Interviewer: The target is polyhydroxyalkanoic acid synthase from Alphaproteobacteria, possibly a single domain of it.

Target sequence: MPKPLTLSIPHSLGRAEAKRRLVDGMGEARARLSTVAASVDDSWTDDRLNFRVVALAQTIAGHIDVLDDSVEMEVQLPWALALLADKIKNKVSRQGTLMLEKK

Starting nanobody: EVQLVESGGGLVQPGGSLRLSCAASGGSIRDYVTGWFRQAPGKEREFVAAIAAAAGLTAYADSVKGRFTISADNSKNTAYLQMNSLKPEDTAVYYCAKLGPGGSADWGQGTLVTVSS

Modelled complex:
């Protein structure tokens, strides 16, 4: 059974400011994903962003929780993408950190 | 359905190089993960390298890191495996695959690589 990919990005912004920066950054991320993905669906429930992306003949689902001192992501990676999991984690971590650091 | 045709295998001396090709038809290599696998006689098929060309991501088995490079040419709809510093233990039939959900894959026919003095 593949384990989900998990990622934690710490911050000292507070929940509201972190969510605002994430919402701003995810707009651009969603636009870029839409150029290569068959579908991109996302929705907020309180401070959790739920997402489902169909790309590379795979379904990628997960969520991002915005907390007072961190942003927590959990992604279910299908088998084919699990082969690339470390590379995916590194790329998402770098982009997430940049989003939270940029005003 | 994607059809995959490997080529470029052959006999090479230890320390030599080969480039394998995986030409795809019936679908774009940007739309899926391409993997290279190999199977030596009497052994199980093992992972070698993978590329998600649209995402710019690659990964390698530990046994080939630093020696093998996977790449893709979207205009030719072809993936490549550059194999340098070949060793006798690299001898195998090499397969490329379109990787699907749930462990499924569309496989090519394979190309034989023999590394021997």
């Amino acid at each position: 059974m593949p384990k989900p990919l998990t990622l934690s990005i710490p911050h000292s912004l507070g929940r509201a400011e972190a969510k605002r920066r994430l919402v701003d950054g995810m707009g651009e991320a969603r636009a870029r994903l839409s150029t290569v993905a068959a579908s991109v669906d996302d929705s907020w429930t309180d401070d959790r962003l739920n997402f489902r992306v169909v790309a590379l003949a795979q379904t990628i689902a997960g969520h991002i929780d915005v907390l007072d001192d961190s942003v927590e992501m959990e992604v279910q990676l299908p088998w084919a993408l699990a082969l690339l999991a470390d590379k995916i984690k590194n790329k998402v971590s770098r982009q997430g950190t940049l989003m939270l650091e940029k005003k | 359905e994607v059809q995959l045709v490997e080529s470029g295998g052959g006999l090479v001396q230890p320390g030599g190089s080969l480039r394998l090709s995986c030409a795809a038809s019936g679908g774009s290599i940007r739309d899926y993960v391409t993997g290279w696998f190999r199977q030596a006689p009497g052994k199980e098929r093992e992972f070698v390298a993978a590329i998600a060309a649209a995402a710019g991501l690659t990964a390698y088995a530990d046994s080939v890191k630093g020696r093998f490079t996977i790449s893709a040419d979207n205009s030719k709809n072809t993936a490549y495996l550059q194999m340098n510093s070949l060793k006798p233990e690299d001898t195998a039939v090499y397969y490329c695959a379109k990787l699907g959900p749930g462990g499924s894959a569309d496989w090519g026919q394979g190309t034989l690589v023999t590394v021997s003095s």

Designer: Every structure and every effect on binding here is predicted by computation, not measured.

Interviewer: Numbering each chain sequentially, the first variant has D31G in the binder's CDR1 and P101D in CDR3. What happens?

Designer: Predicted affinity is about the same. Position 31 keeps its hydrogen bond to target A57, which joins backbone to backbone and needs no side chain. P101 only grazes target A57 and Q58, whereas aspartate hydrogen-bonds to target T59, and binder G100 gains a backbone bond to target W79. These additions bring no clear net benefit, so the starting design remains the reference.

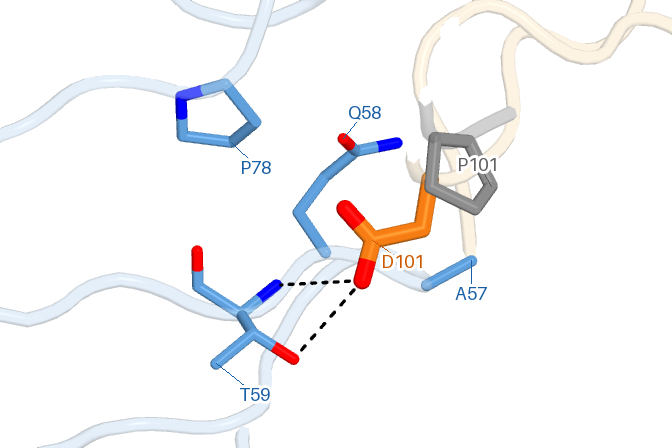
P101D near target A57, Q58, T59 and P78, with the old side chain gray, the new one orange and target residues blue. In every panel, a dashed line is a polar contact in that particular model; the description keeps to bonds found in a majority of the models.

Interviewer: What about T58I in CDR2 with G100F in CDR3?

Designer: The modelled interface deteriorates. Position 58 loses its backbone hydrogen bond to target K87, and phenylalanine engages target Q58, W79 and A80 as faintly as glycine does. Binder P101 settles against target Q58, but binder V33 leaves target L84. Neither new hydrophobic side chain finds much to cover, though I cannot divide the blame between them.

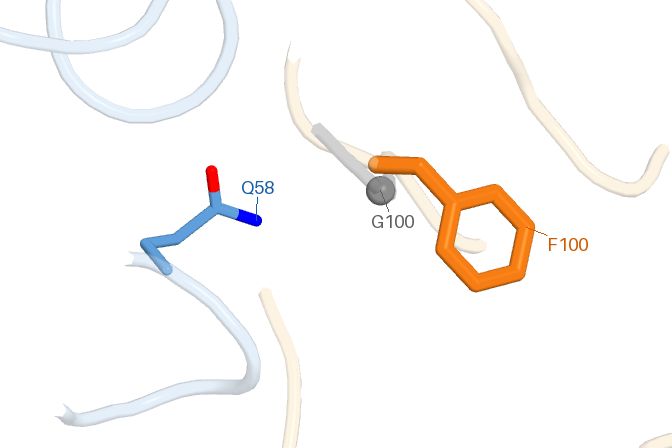
G100F beside target Q58.

Interviewer: And T58D alone?

Designer: Predicted affinity is higher. Aspartate keeps threonine's backbone hydrogen bond to K87, on a target helix, and adds a salt bridge to the same lysine. Pairing a negative side chain with that positive charge probably explains the gain. This variant becomes the reference.

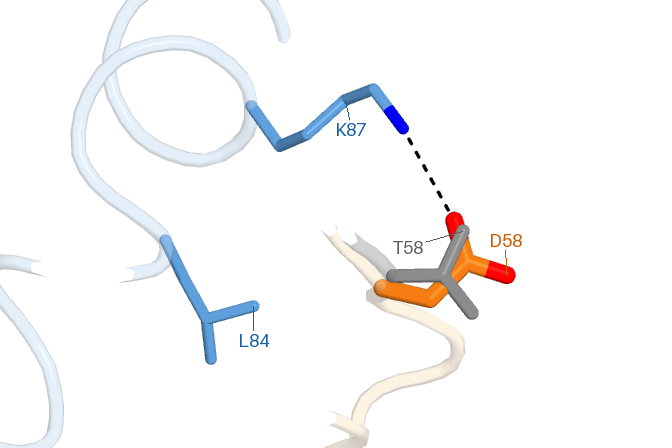
T58D with target L84 and K87.

Interviewer: Staying in CDR2, how do A55D and L57Y fare?

Designer: Predicted affinity is far lower. In the reference, the backbone of binder A55 hydrogen-bonds to target K91, and binder L57 rests against target L84 and K87. The variant cannot be placed reliably on the target, so its contacts are unknown. A charge or a bulkier, more polar ring may suit this largely hydrophobic surface poorly.

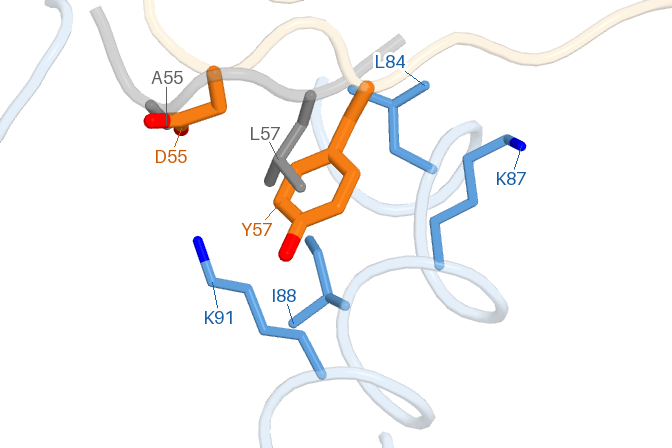
L57Y and A55D with target L84, K87, I88 and K91.

Interviewer: What comes of A52N and A59T in CDR2, together with G100H?

Designer: The modelled interface deteriorates sharply, again with no dependable binding arrangement. Beforehand, binder A52 lies at the fringe of target L56 and L84, binder A59 sits against that same L84, and the G100 backbone bonds to target Q58. Polar groups beside those leucines could be costly, but no single replacement can be held responsible.

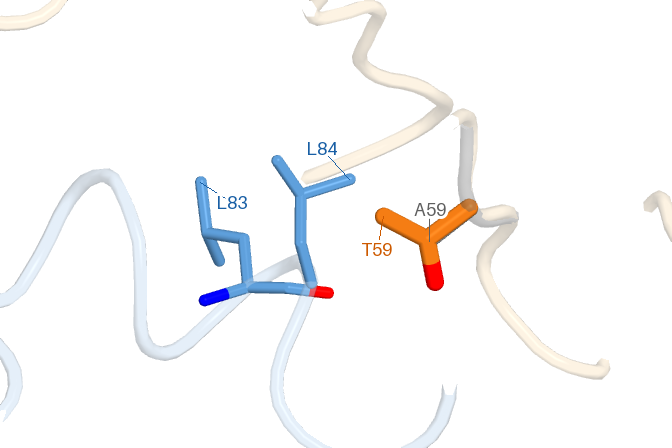
A59T near target L83 and L84, with the variant laid onto the reference's pose.

Interviewer: Suppose L57F is combined with L99S and G100K in CDR3.

Designer: That gives much lower predicted affinity. Binder L99 lies against target W79 and A80 and makes a backbone hydrogen bond to target Q58; small, polar serine gives all this up. Binder A55 also loses its bond to target K91, while K100 retains glycine's bond to Q58. Phenylalanine extends position 57's reach to target I88 and K91, and binder P101 and A105 meet target A57 and W79, respectively, yet these gains do not compensate. Losing L99 is a plausible cause, though it is not isolated.

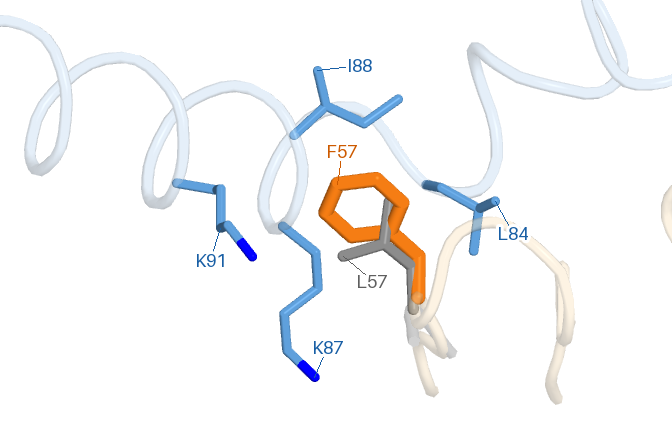
L57F among target L84, K87, I88 and K91.

Interviewer: What does G100D do by itself?

Designer: It lowers predicted affinity. The backbone hydrogen bond at position 100 switches from target Q58 to W79, and binder L57 gains contact with target I88. Those changes do not readily explain the decline.

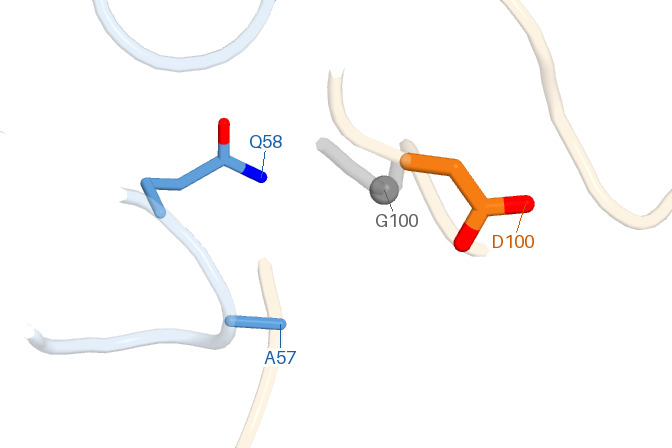
G100D beside target A57 and Q58.

Interviewer: Further along CDR3, what about G103Y?

Designer: The modelled interface is no better or worse overall. Glycine hardly reaches target W79, whereas tyrosine lies against it and hydrogen-bonds to the backbone of target M1. Meanwhile, the backbone bond between binder D31 and target A57 disappears, perhaps offsetting the gain. The reference still carries only T58D.

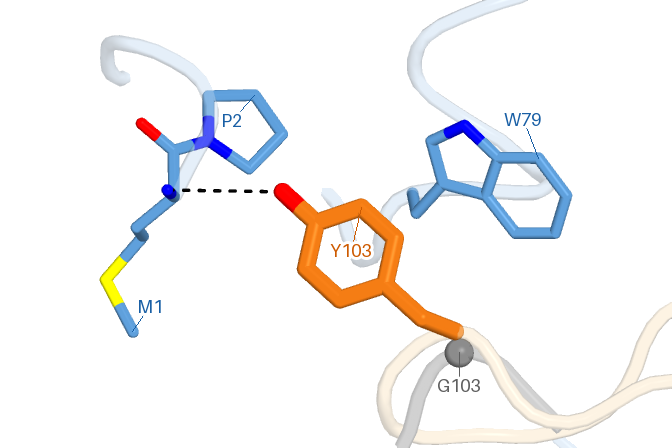
G103Y with target M1, P2 and W79.

Interviewer: How does A54N in CDR2 work out alongside P101G?

Designer: Predicted affinity is lower. Alanine's methyl group sits against target V36, and the polar asparagine largely loses that contact. Position 101 stays peripheral to target A57 and Q58, and binder L57 picks up target I88. The cost could come from the lost hydrophobic contact or from a floppier CDR3 once glycine replaces proline.

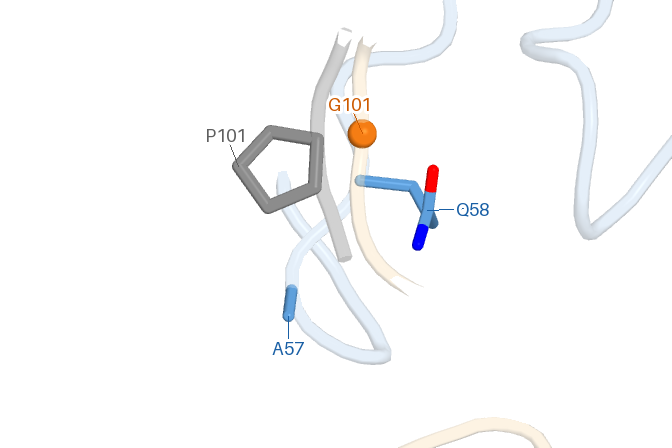
P101G near target A57 and Q58.

Interviewer: And G103L?

Designer: Predicted affinity is essentially unchanged. Leucine gives position 103 a real contact with target W79, as tyrosine does, while binder A54 slips away from target V36. Covering that tryptophan from here seems insufficient on its own, and the replacement is not kept.

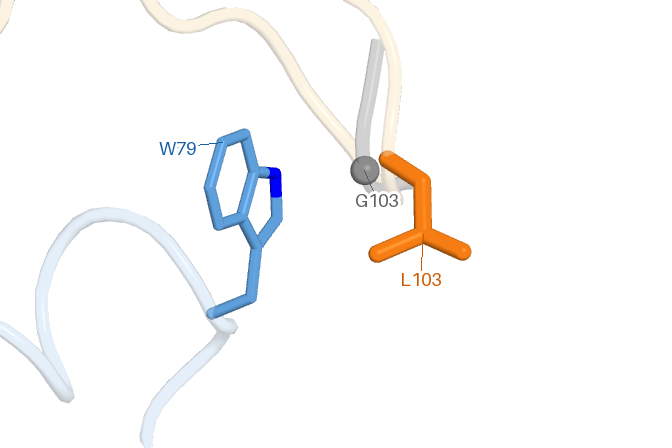
G103L beside target W79.

Interviewer: What happens when D31R, A52I and G103Y come together?

Designer: The modelled interface improves. Isoleucine fits against target L56 and L84, which alanine scarcely reaches, and Y103 leans on target W79. Arginine gives up position 31's backbone bond and only brushes target T35, V36, L56 and A57.

The binder's neighboring contacts rearrange too: A50 meets target L84, L57 trades that leucine for target I88 and K91, and V33 releases target L56 and L84. Better hydrophobic filling by I52 is an attractive explanation, since G103Y alone changes little, but it remains an inference. All three replacements join T58D in the reference.

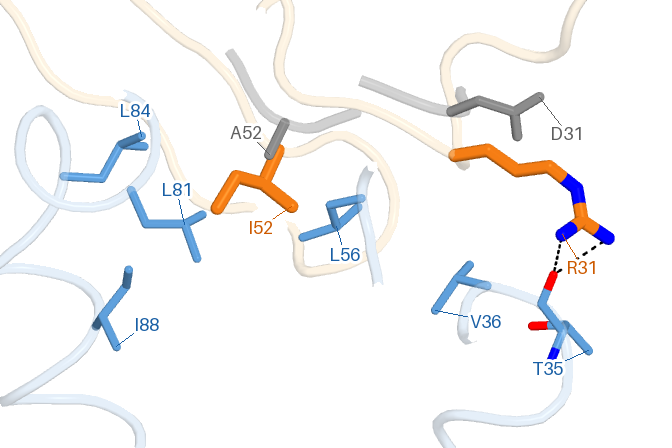
A52I and D31R with target T35, V36, L56, L81, L84 and I88.

Interviewer: From there, what do R31P and I52T do?

Designer: They make predicted affinity far lower. Threonine still contacts target L56 and L84, and proline only skims target L56 and A57. Binder Y32 gains target A57, but binder A50 and L57 lose target L84 and K91, respectively. Threonine may be too small and polar between the leucines, or proline may distort CDR1, or both.

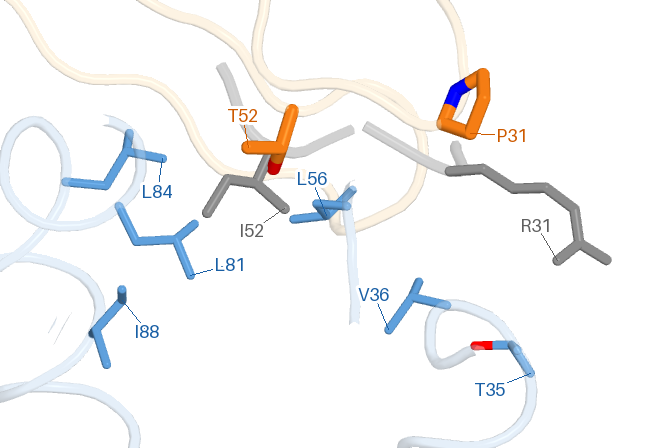
I52T and R31P with target T35, V36, L56, L81, L84 and I88.

Interviewer: What is the effect of L57G?

Designer: The modelled interface deteriorates severely. Leucine lies along target K87, I88 and K91, where the lysines' hydrocarbon stems can also offer nonpolar surface. Glycine manages only a faint contact with target L84. Binder A50 also parts from L84, and binder A55 loses its bond to target K91. This isolated replacement suggests that L57 both covers the helix and steadies its CDR2 neighbors.

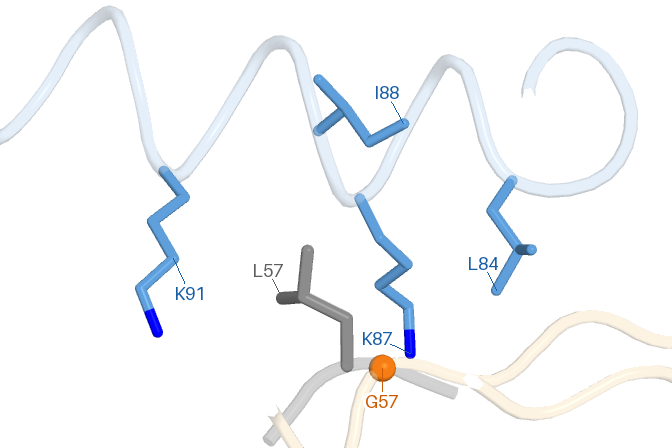
L57G with target L84, K87, I88 and K91.

Interviewer: And P101T, back in CDR3?

Designer: There is little change in predicted affinity. Threonine, like proline, stays at the edge of target A57 and Q58, consistent with a position that contributes little directly. The reference keeps proline.

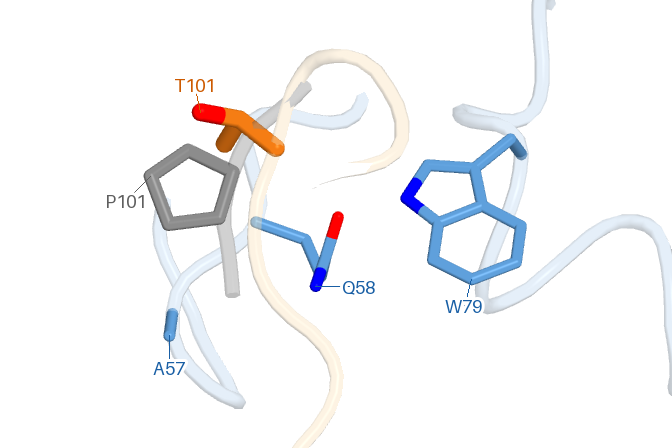
P101T near target A57, Q58 and W79.

Interviewer: How does V33P in CDR1 turn out?

Designer: The modelled interface deteriorates. Valine contacts target A80, whereas proline contacts target L56 instead. That exchange alone is no clear explanation, but proline restricts the backbone and removes its amide hydrogen, which may unsettle the end of CDR1.

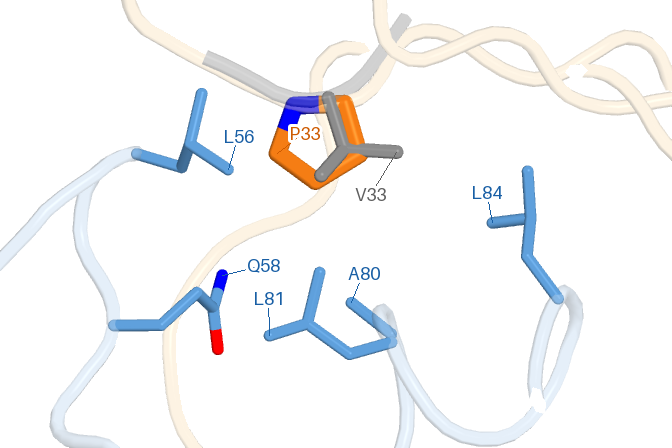
V33P among target L56, Q58, A80, L81 and L84.

Interviewer: What does G100D do in the present reference?

Designer: Predicted affinity stays roughly level, so it is not adopted. The backbone hydrogen bond again moves from target Q58 to W79. The same switch accompanies a decline in the earlier reference, which suggests that a replacement's effect depends on the rest of the binder.

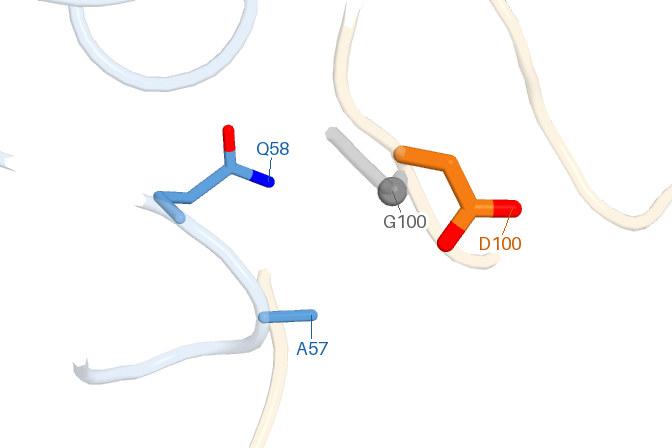
G100D with target A57 and Q58.

Interviewer: What about A55F paired with G100L?

Designer: Predicted affinity is higher. Position 55 exchanges its backbone bond to target K91 for contact with target L33, V36 and L56, a hydrophobic patch well suited to an aromatic ring. The backbone at position 100 bonds to target W79 instead of Q58, and binder L57 loses contact with target K87. Covering the new patch may drive the gain, although neither replacement is tested alone. Both enter the reference.

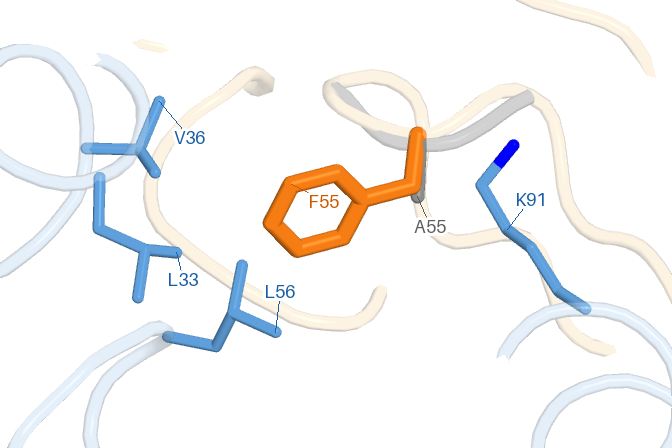
A55F with target L33, V36, L56 and K91.

Interviewer: What follows from I52A, D58S and Y103G together?

Designer: The modelled interface deteriorates. Alanine largely withdraws from target L56 and L84, serine loses both the salt bridge and the backbone bond to target K87, and glycine scarcely reaches target W79. Binder A50 also loses L84. Binder V33 regains the target leucines and binder F55 makes a backbone bond to target K91, but that is evidently too little. The result supports keeping I52, D58 and Y103 as a group.

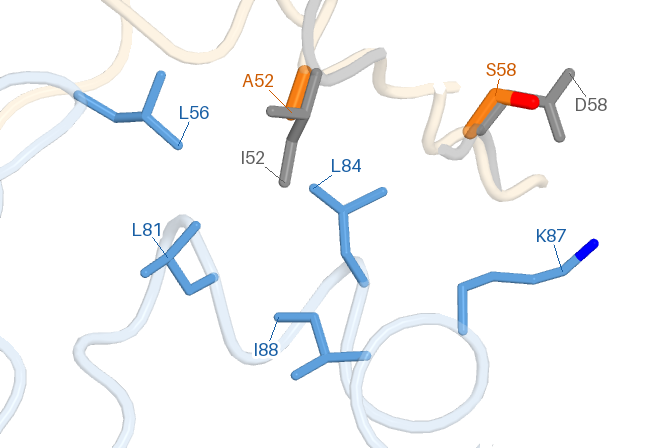
I52A and D58S with target L56, L81, L84, K87 and I88.

Interviewer: And L99W with P101R?

Designer: Predicted affinity is much lower. Tryptophan keeps contact with target A80 and reaches L83, but loses leucine's contact with target W79 and its backbone bond to Q58. Binder L100 switches its bond from W79 to Q58, and binder A50 leaves target L84. Arginine adds a hydrogen bond to target T59 that proline lacks, and binder Y32 meets target A57, without rescuing the variant. Since other replacements at 101 can be tolerated, I suspect tryptophan's bulk, though arginine may contribute.

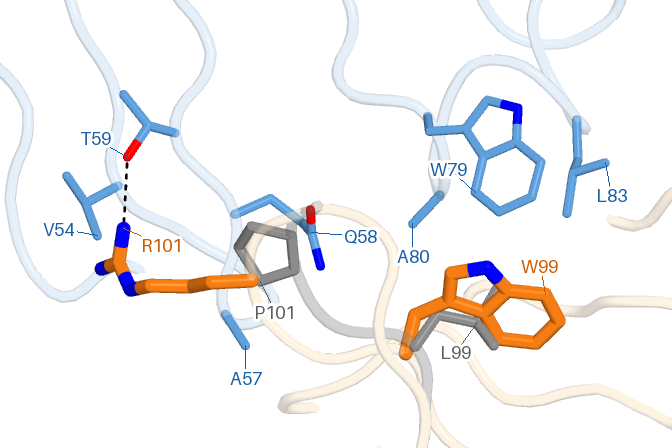
L99W and P101R with target V54, A57, Q58, T59, W79, A80 and L83.

Interviewer: Which design is best overall?

Designer: It is the reference carrying D31R, A52I, A55F, T58D, G100L and G103Y. Its predicted affinity is far higher than the starting design's, and its interface is modelled with confidence.

Final sequence: EVQLVESGGGLVQPGGSLRLSCAASGGSIRRYVTGWFRQAPGKEREFVAAIIAAFGLDAYADSVKGRFTISADNSKNTAYLQMNSLKPEDTAVYYCAKLLPGYSADWGQGTLVTVSS

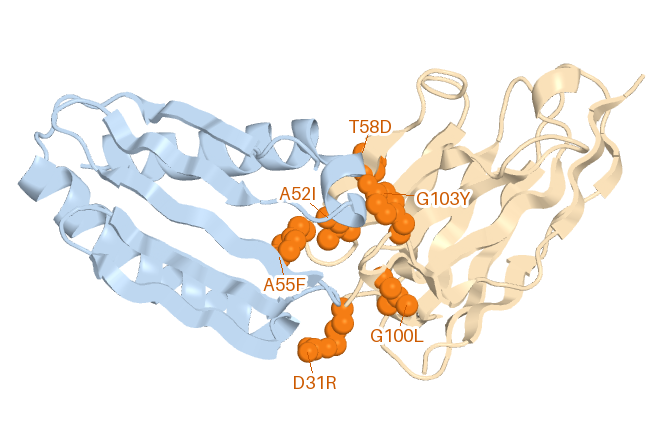
The whole final complex, with the target pale blue, the binder pale orange and side chains that differ from the start as orange spheres.

Interviewer: So what does this target want from a binder?

Designer: The predictions favor hydrophobic coverage of its helices and loop residue L56, with an acidic partner for its K87. In CDR2, that means isoleucine at 52 against target L56 and L84, phenylalanine at 55 against target L33, V36 and L56, leucine at 57 along target I88 and K91, and aspartate at 58. Single replacements support L57 and D58 most directly; I52 and F55 are supported only in combinations. The binder's small A50 and A59 also meet target L84.

In CDR3, the favored design keeps L99 against target W79 and A80, with backbone bonds from binder 99 and 100 to target Q58 and W79, respectively. Aromatic binder residues complete the surface: Y103 and framework F37 on target W79, and framework F47 on target L83.

The predictions disfavor glycine at binder position 57 and proline at 33, as well as combinations that put polar residues at 52, 54 or 55, or serine or tryptophan at 99. Extra hydrogen bonds at the rim bring no evident reward. They favor nonpolar side chains sized to their patches, with the salt bridge to target K87 intact.